# Reading a minibinder interface on a Mycobacterium haemophilum membrane protein

The starting design is a helical minibinder of 93 residues, set against a membrane protein from Mycobacterium haemophilum, or possibly one domain of it. Every structure and binding verdict here comes from computation, with no experiment behind it.

Target: MNWTTVAGSLATCVMTIAATPAAPLPSAHAKNGDTHVTGEGLEQTLDCNDSTLMVDGTANIVTAKGTCWAVTLMGSSNTVIADTVINDITVYGWDQTVFFHNGEPFIKDRGRELGMVNRLQRVPG

Starting design: MSKEEAFELLKEILELAKNGEFKSSRAKAEAISIIQYIVIDELNEDELAVFKEIIGSGEFSASQKEKLEKILSKFSSEMAEGILATFDYFLNQ

In silico complex, binder last:
Amino acid sequence: MNWTTVAGSLATCVMTIAATPAAPLPSAHAKNGDTHVTGEGLEQTLDCNDSTLMVDGTANIVTAKGTCWAVTLMGSSNTVIADTVINDITVYGWDQTVFFHNGEPFIKDRGRELGMVNRLQRVPG
Amino acid sequence: MSKEEAFELLKEILELAKNGEFKSSRAKAEAISIIQYIVIDELNEDELAVFKEIIGSGEFSASQKEKLEKILSKFSSEMAEGILATFDYFLNQ
């Protein structure tokens, strides 16, 4: 290596590349807080309106229009059909179903970590 | 939802189940999922395996209770006792 280097000290490796340090991104949170559905066997259609949709209970069916920041399920046998999910889909419990049409959410199947089965899928639409 | 809010919900579910106002199999499923919500990010792999064993077997033996008590010592005594009582109610009936 035959360049006296740039930078004022070697090997560089050094680089004073000002790699722009990637400032840590701030934690992203839903702009409109949470939308809660809590119950047993409820059937609801709602506008997520950029909130985090939280469904808690058993055998609820929720059709979420618009954009959800995130979707979180607790309980069992709940179904969410969402238009768009931005940040994440996080599911606790078992026999939960989330179908979503758009977005690139991070999928966290926490029930699977305990051997439970859930169905979290992008679907055409 | 905070862990404290989730714990209040857990207690309500247990009371409804005991009163016959909540179908027991559904109450069990919801209670277990709420317990996951409260604890799972605080568990290491060995601790997670204890929860998986309890939930997978559907039984809550005295030996498993002792293991769980040790794990739950990192939580408040009220939460620990509530979670233990929940497992005892749903898995030992």
């Amino acid at each position: 290596m035959n360049w006296t280097t740039v930078a004022g000290s070697l090997a560089t490796c050094v680089m004073t590349i000002a790699a722009t340090p990637a400032a840590p991104l701030p934690s992203a949170h839903a702009k409109n807080g949470d939308t809660h559905v809590t119950g047993e066997g409820l059937e609801q259609t709602l506008d997520c309106n950029d909130s985090t949709l939280m469904v808690d209970g058993t055998a609820n069916i929720v059709t979420a229009k618009g954009t959800c920041w995130a979707v979180t399920l607790m309980g069992s046998s709940n179904t969410v059909i969402a238009d768009t999910v931005i940040n994440d889909i996080t599911v606790y419990g078992w026999d939960q179903t989330v179908f979503f049409h758009n977005g690139e959410p991070f999928i966290k199947d926490r029930g699977r970590e305990l051997g439970m089965v859930n169905r979290l899928q992008r679907v055409p639409g | 939802m905070s862990k404290e809010e989730a714990f209040e919900l857990l207690k309500e579910i247990l009371e409804l189940a005991k009163n016959g106002e909540f179908k027991s199999s559904r109450a069990k499923a919801e209670a277990i999922s709420i317990i996951q919500y409260i604890v799972i990010d605080e568990l290491n792999e060995d601790e997670l395996a204890v929860f998986k064993e309890i939930i997978g077997s559907g039984e809550f033996s005295a030996s498993q209770k002792e293991k769980l008590e040790k794990i739950l010592s990192k939580f408040s005594s009220e939460m620990a006792e509530g979670i233990l009582a929940t497992f005892d109610y749903f898995l030992n009936q």

The binder's second helix lies across target strands and loops. Its A29 and I32 meet target W94, while S33 and Y37 rest against target M74 and Y92. Salt bridges join R26 to target E40 and D41 to target R110. From the third helix, L48, K52 and I55 reach target L114 and M116.

Each design is compared with the incumbent, the best design so far. Residues belong to the binder unless marked as the target's.

## Y37L

Q: Y37, in the second helix, lies against target M74 and Y92. What is the net effect of Y37L on binding?

A: Essentially none is predicted, so the starting design stays. Leucine gives up target M74 but keeps target Y92, suggesting that a smaller nonpolar side chain is enough here.

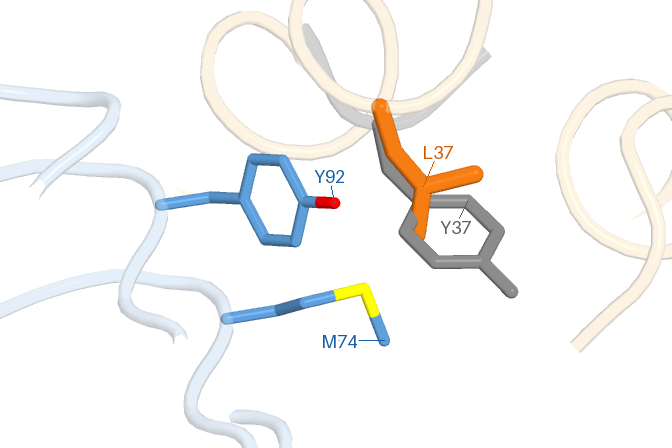
Y37L beside target M74 and Y92, with the old side chain gray, the new one orange and target residues blue. In every panel, a dashed line is a polar contact in that particular model; the description keeps to bonds found in a majority of the models.

## Y37W

Q: Y37W puts tryptophan in that same spot by target M74 and Y92. Is it beneficial, detrimental or neutral?

A: Strongly detrimental, by prediction. The binder can no longer be placed reliably. A site that accepts tyrosine or leucine may lack room for the double ring.

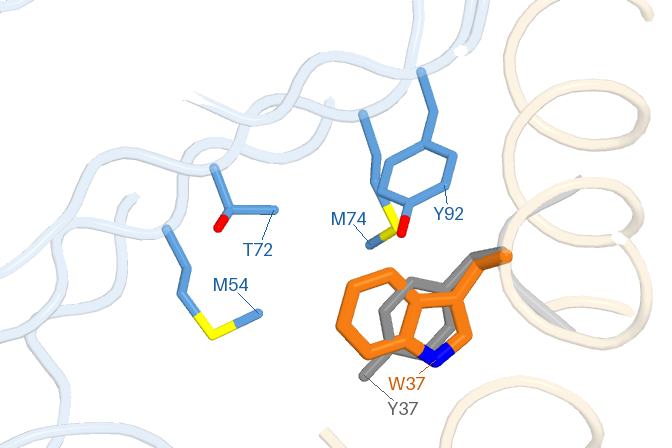
Y37W with target M54, T72, M74 and Y92.

## I40V

Q: I40, further along the second helix, touches target R110 and E113. Would I40V leave binding unaffected?

A: No, predicted binding drops. Valine keeps target R110 but loses target E113, probably because it is one carbon shorter.

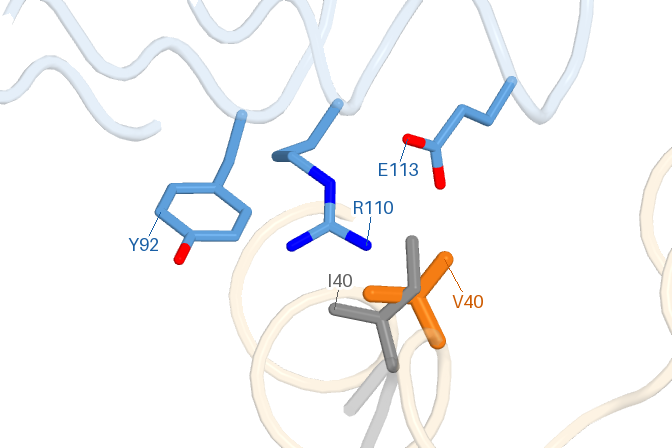
I40V with target Y92, R110 and E113.

## E30F

Q: E30, in the second helix, touches target G57 and sits near the like charge of target D56. What is the net effect of E30F?

A: A predicted gain, making this the incumbent. Phenylalanine spreads over target D56, G57, T58, M74 and G75. I34 also reaches target M74, and Q36 hydrogen-bonds to the backbone of target R110. The mutation likely both removes repulsion and covers a surface that glycines leave open.

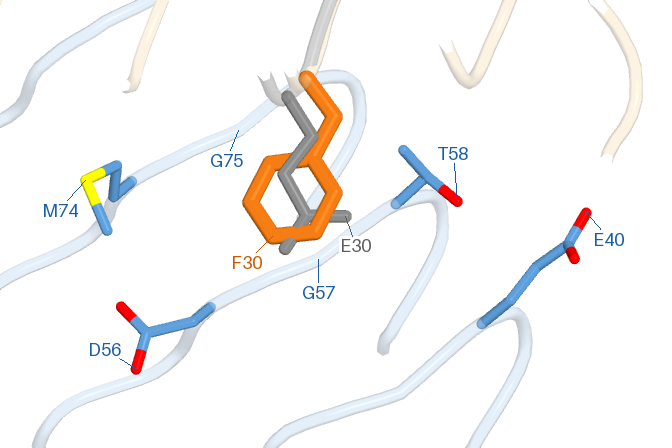
E30F with target E40, D56, G57, T58, M74 and G75.

## L9P

Q: L9, in the first helix, only grazes target M74. Which label suits L9P: beneficial, detrimental or neutral?

A: Detrimental, with a large predicted loss. Proline makes no lasting target contact, F22 leaves target E40, and S33 trades target M74 for target Y92. Proline interrupts helical hydrogen bonding, so the damage probably begins in the binder's own fold.

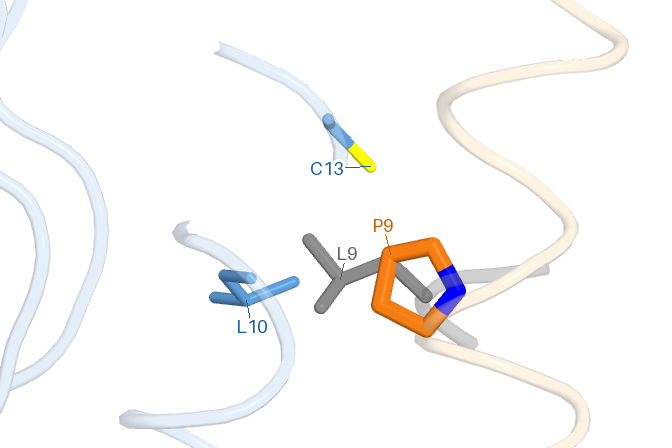
L9P with target L10 and C13, the old binder laid onto the new pose.

## F30V, I40F, D41Q and F51A

Q: F30 covers the patch around target G57, I40 touches target R110 and E113, D41 pairs with target R110, and third-helix F51 brushes target L114. Would F30V, I40F, D41Q and F51A together leave binding unaffected?

A: No, it is predicted to fall. The binder sits differently, with V30 against target M74, G93 and W94 and the other mutated residues out of regular contact. Losing both the ring at 30 and the salt bridge may matter, but their effects cannot be separated.

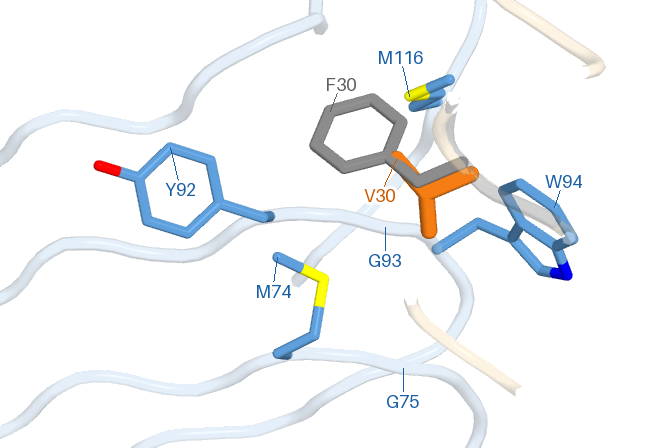
F30V with target M74, G75, Y92, G93, W94 and M116, the old binder laid onto the new pose.

## M1L

Q: M1, at the binder's N-terminus, leans on target M74. What does M1L do to binding overall?

A: It brings a predicted loss. Leucine still touches target M74, and I13, F22 and F30 even pick up target W3. The contacts do not explain the drop.

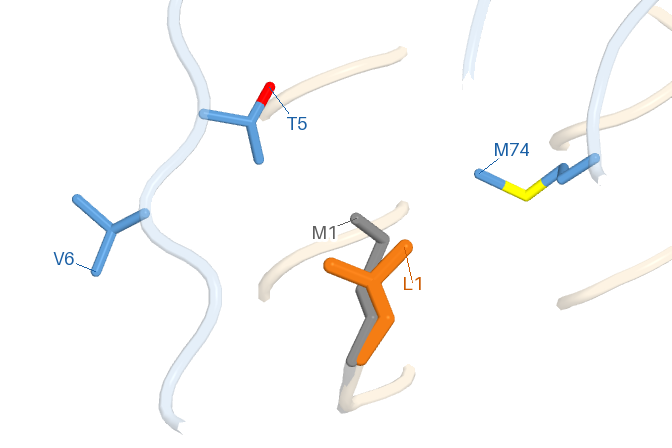
M1L with target T5, V6 and M74, the old binder laid onto the new pose.

## A29R

Q: A29, in the second helix, touches target W94. Is A29R beneficial, detrimental or neutral?

A: Beneficial, with a large predicted gain, so it joins E30F in the incumbent. Arginine keeps target W94, adds target S76 and forms a salt bridge with target D95. L16 and F22 also meet target W3. Arginine's length probably lets it lie along the tryptophan while bringing its charge to the aspartate.

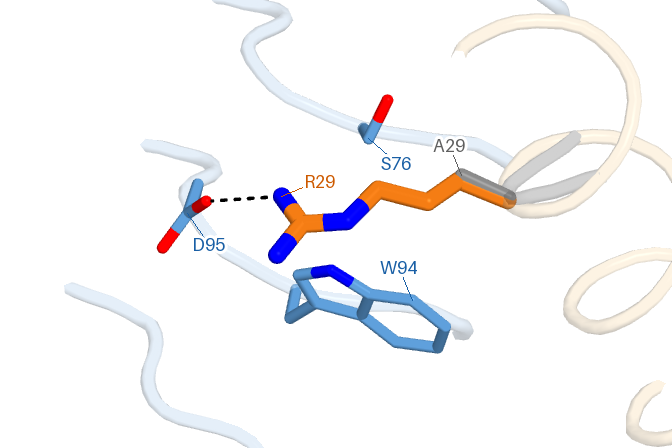
A29R with target S76, W94 and D95, the old binder laid onto the new pose.

## F22K, S33A, F51N and K52Q

Q: Loop residue F22 touches target W3 and E40. S33 meets target M74 and hydrogen-bonds to the backbone of target G75, while F51 grazes target L114 and K52 rests on it. Would binding be unchanged by F22K, S33A, F51N and K52Q?

A: No, predicted binding falls sharply, and no dependable placement emerges. Removing the serine hydroxyl or making both phenylalanines polar could be responsible, but no mutation is isolated.

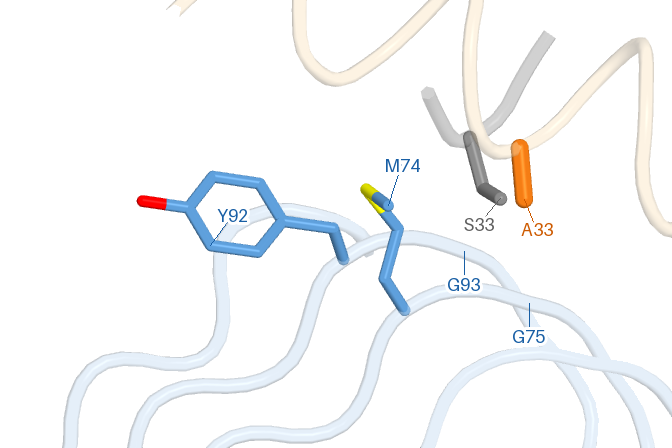
S33A with target M74, G75, Y92 and G93.

## F30N

Q: F30 contacts target W3, D56, G57, T58, M74 and G75. What is the net effect of F30N?

A: A net loss is predicted. Asparagine touches target G57 and hydrogen-bonds to target T58, but abandons the rest. L16 and F22 lose target W3, and I34 loses target M74. The hydrogen bond apparently cannot replace nonpolar coverage, so the benefit of E30F likely went beyond removing a charge.

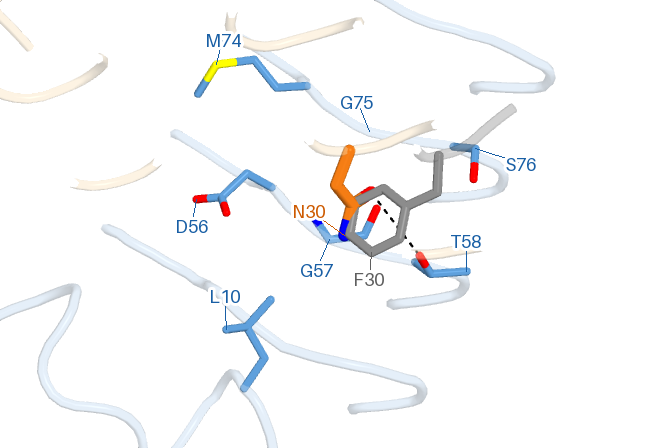
F30N with target L10, D56, G57, T58, M74, G75 and S76.

## R29S

Q: R29 lies against target S76 and W94 and pairs with target D95. Is R29S beneficial, detrimental or neutral?

A: Detrimental, in the prediction. Serine keeps target W94 and hydrogen-bonds to target S76, but the salt bridge is gone. Like alanine, it probably lacks the reach and charge this site favors.

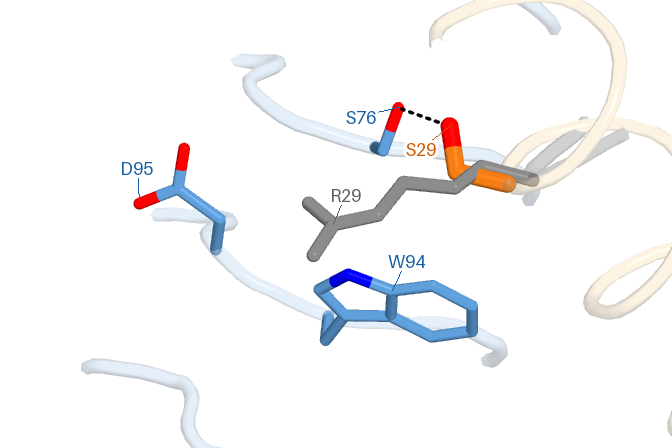
R29S with target S76, W94 and D95.

## L16M

Q: L16, in the first helix, touches target W3. Would L16M leave binding unaffected?

A: Yes, predicted binding is about the same, and L16 stays. Neither methionine nor F22 holds on to target W3, which suggests those contacts contribute little.

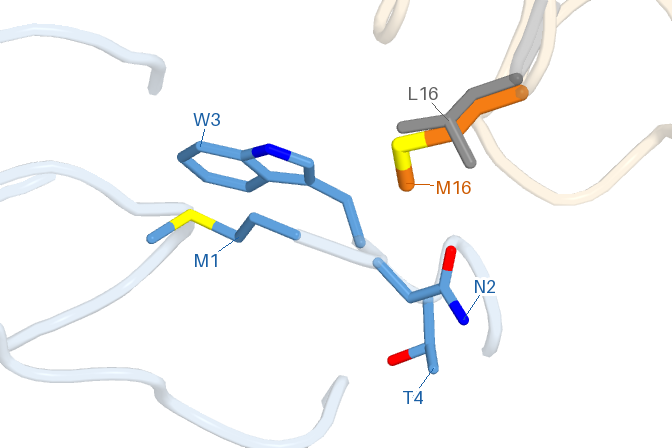
L16M with target M1, N2, W3 and T4.

## M1H, R29M, F30Y and F51Y

Q: In the incumbent, M1 touches target H36, M54 and M74, R29 pairs with target D95, F30 covers the target G57 patch, and F51 skims target L114. What is the net effect of M1H, R29M, F30Y and F51Y?

A: A large predicted loss. H1 hydrogen-bonds to target D56, Y30 hydrogen-bonds to the backbone of target G57, and Y51 settles against target L114. However, M29 cannot form the salt bridge, H1 and Y30 lose target M74, and I55 loses target M116. The new hydrogen bonds seem a poor exchange, though the blame cannot be divided.

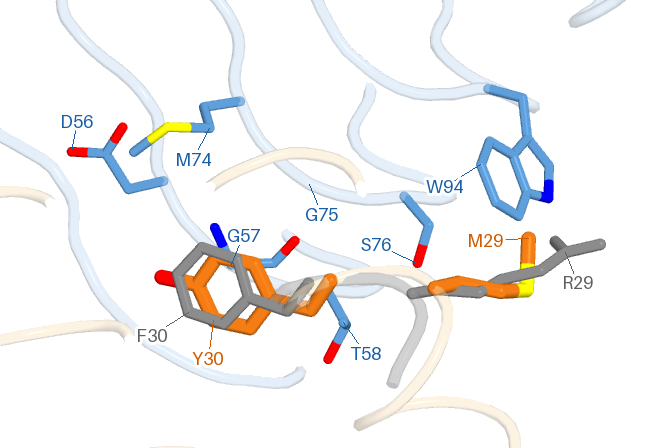
F30Y and R29M with target D56, G57, T58, M74, G75, S76 and W94.

## I13V, S24I, R26D and Q36L

Q: First-helix I13 touches target W3. In the second helix, S24 has no regular target partner and R26 pairs with target E40. Q36 meets target Y92, R110 and L114 and hydrogen-bonds to the target's backbone at G93 and R110. Are I13V, S24I, R26D and Q36L together beneficial, detrimental or neutral?

A: Beneficial, by prediction, and all four enter the incumbent. L36 nestles against target L114 and M116, while V13 and I24 stay clear of the target. D26 keeps target T58 but puts a like charge near target E40. Better nonpolar packing at 36 may outweigh the lost polar bonds, although no mutation can be credited alone.

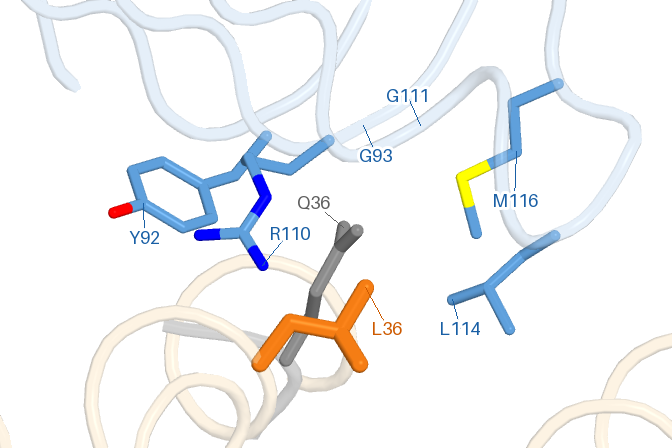
Q36L with target Y92, G93, R110, G111, L114 and M116.

## K52L

Q: K52, in the third helix, rests on target L114. Would K52L leave binding unaffected?

A: No, a drop is predicted. Leucine still touches target L114, but L48 loses target E113. Lysine's charge may suit the neighborhood of that glutamate, though no salt bridge appears and the cause is uncertain.

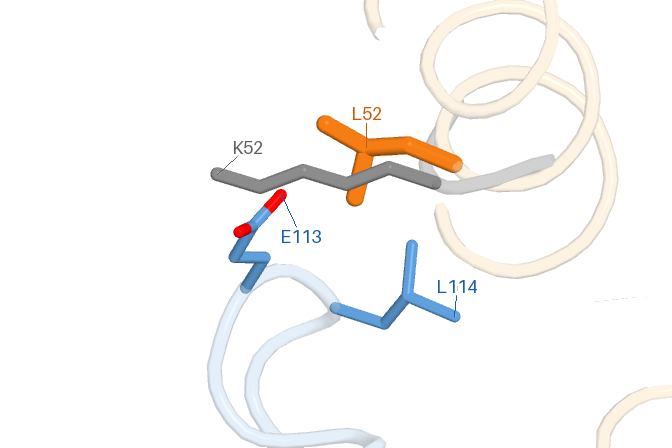
K52L with target E113 and L114.

## M1R, R29F, I40W and I55R

Q: M1 touches target H36, M54 and M74, with a backbone hydrogen bond to target D34. R29 pairs with target D95, I40 meets target R110, and third-helix I55 contacts target W94 and M116. What is the net effect of M1R, R29F, I40W and I55R?

A: A large predicted loss, with the binder repositioned. F29 retains only target W94, and the other mutated residues lose hold of the target. Charge at nonpolar sites, added bulk and the missing salt bridge could each contribute.

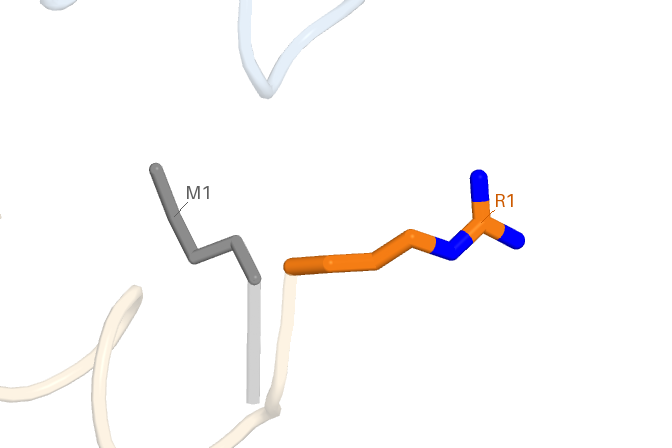
M1R, with the old binder laid onto the new pose and no target residue close enough to draw.

## L9E, R29E, L36F and K52H

Q: L9 lightly touches target T38 and D56, R29 pairs with target D95, L36 meets target L114 and M116, and K52 rests on target L114. Are L9E, R29E, L36F and K52H together beneficial, detrimental or neutral?

A: Severely detrimental, by prediction, with no trustworthy binding arrangement. Both glutamates would sit near target aspartates, so repulsion is plausible, but the other mutations may share responsibility.

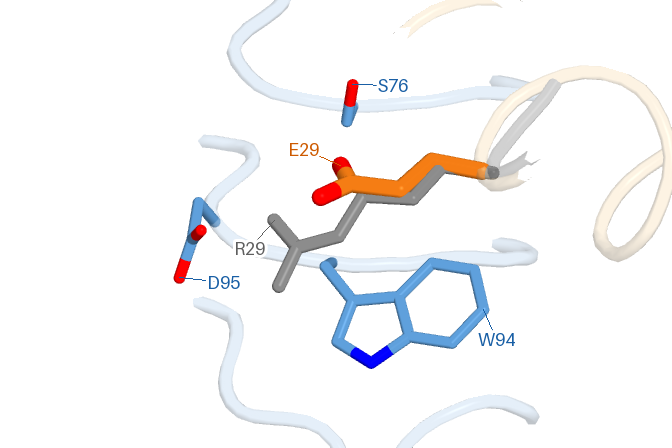
R29E with target S76, W94 and D95, the variant laid onto the earlier design's pose.

## F30L

Q: F30 now contacts target D56, G57 and M74. Would F30L leave binding unaffected?

A: Yes, predicted binding is essentially unchanged, and F30 stays. Leucine covers target G57, M74 and G75, while L9 meets target D56 and I34 regains target M74. Since glutamate and asparagine fare worse than phenylalanine, the site appears to want a sizeable nonpolar side chain, aromatic or not.

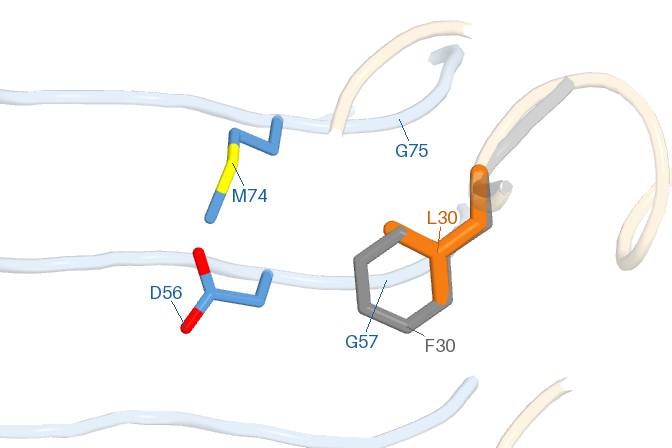
F30L with target D56, G57, M74 and G75, the old binder laid onto the new pose.

## The resulting design

The best design carries I13V, S24I, R26D, A29R, E30F and Q36L. Its interface is modelled with confidence, and its predicted binding is far better than the starting design's.

Final design: MSKEEAFELLKEVLELAKNGEFKISDAKRFAISIILYIVIDELNEDELAVFKEIIGSGEFSASQKEKLEKILSKFSSEMAEGILATFDYFLNQ

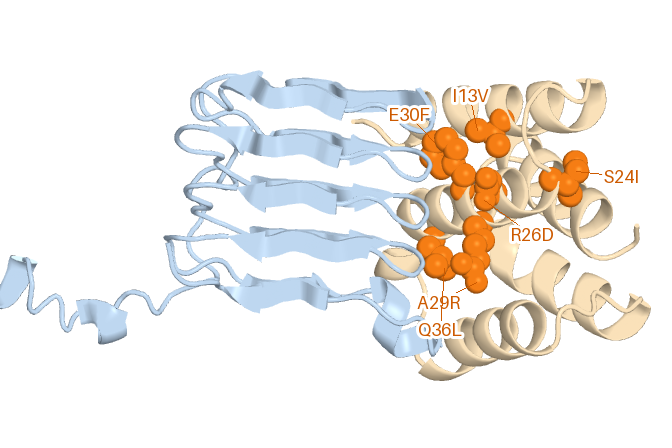
The final complex, with the target pale blue, the binder pale orange and side chains that differ from the start as orange spheres.

## What this target wants

The predictions favor a second helix with arginine at 29, lying along target W94 and pairing with target D95, and phenylalanine or leucine at 30, covering target G57 and M74. They accept tyrosine or leucine at 37 against target Y92. They prefer isoleucine to valine at 40, methionine to leucine at 1, and lysine to leucine at 52.

The best design also sets L36 and I55 against target M116, hydrogen-bonds S33 to the target backbone, and pairs D41 with target R110. These positions change only in groups, so their individual worth is less certain. I32 against target W94 and L48 against target L114 go untested.

The predictions disfavor tryptophan at 37, proline at 9, small side chains at 29, and glutamate or asparagine at 30. They give little reward for contact with target W3, or for new hydrogen bonds bought at the cost of the target D95 salt bridge or the nonpolar cover over target M74.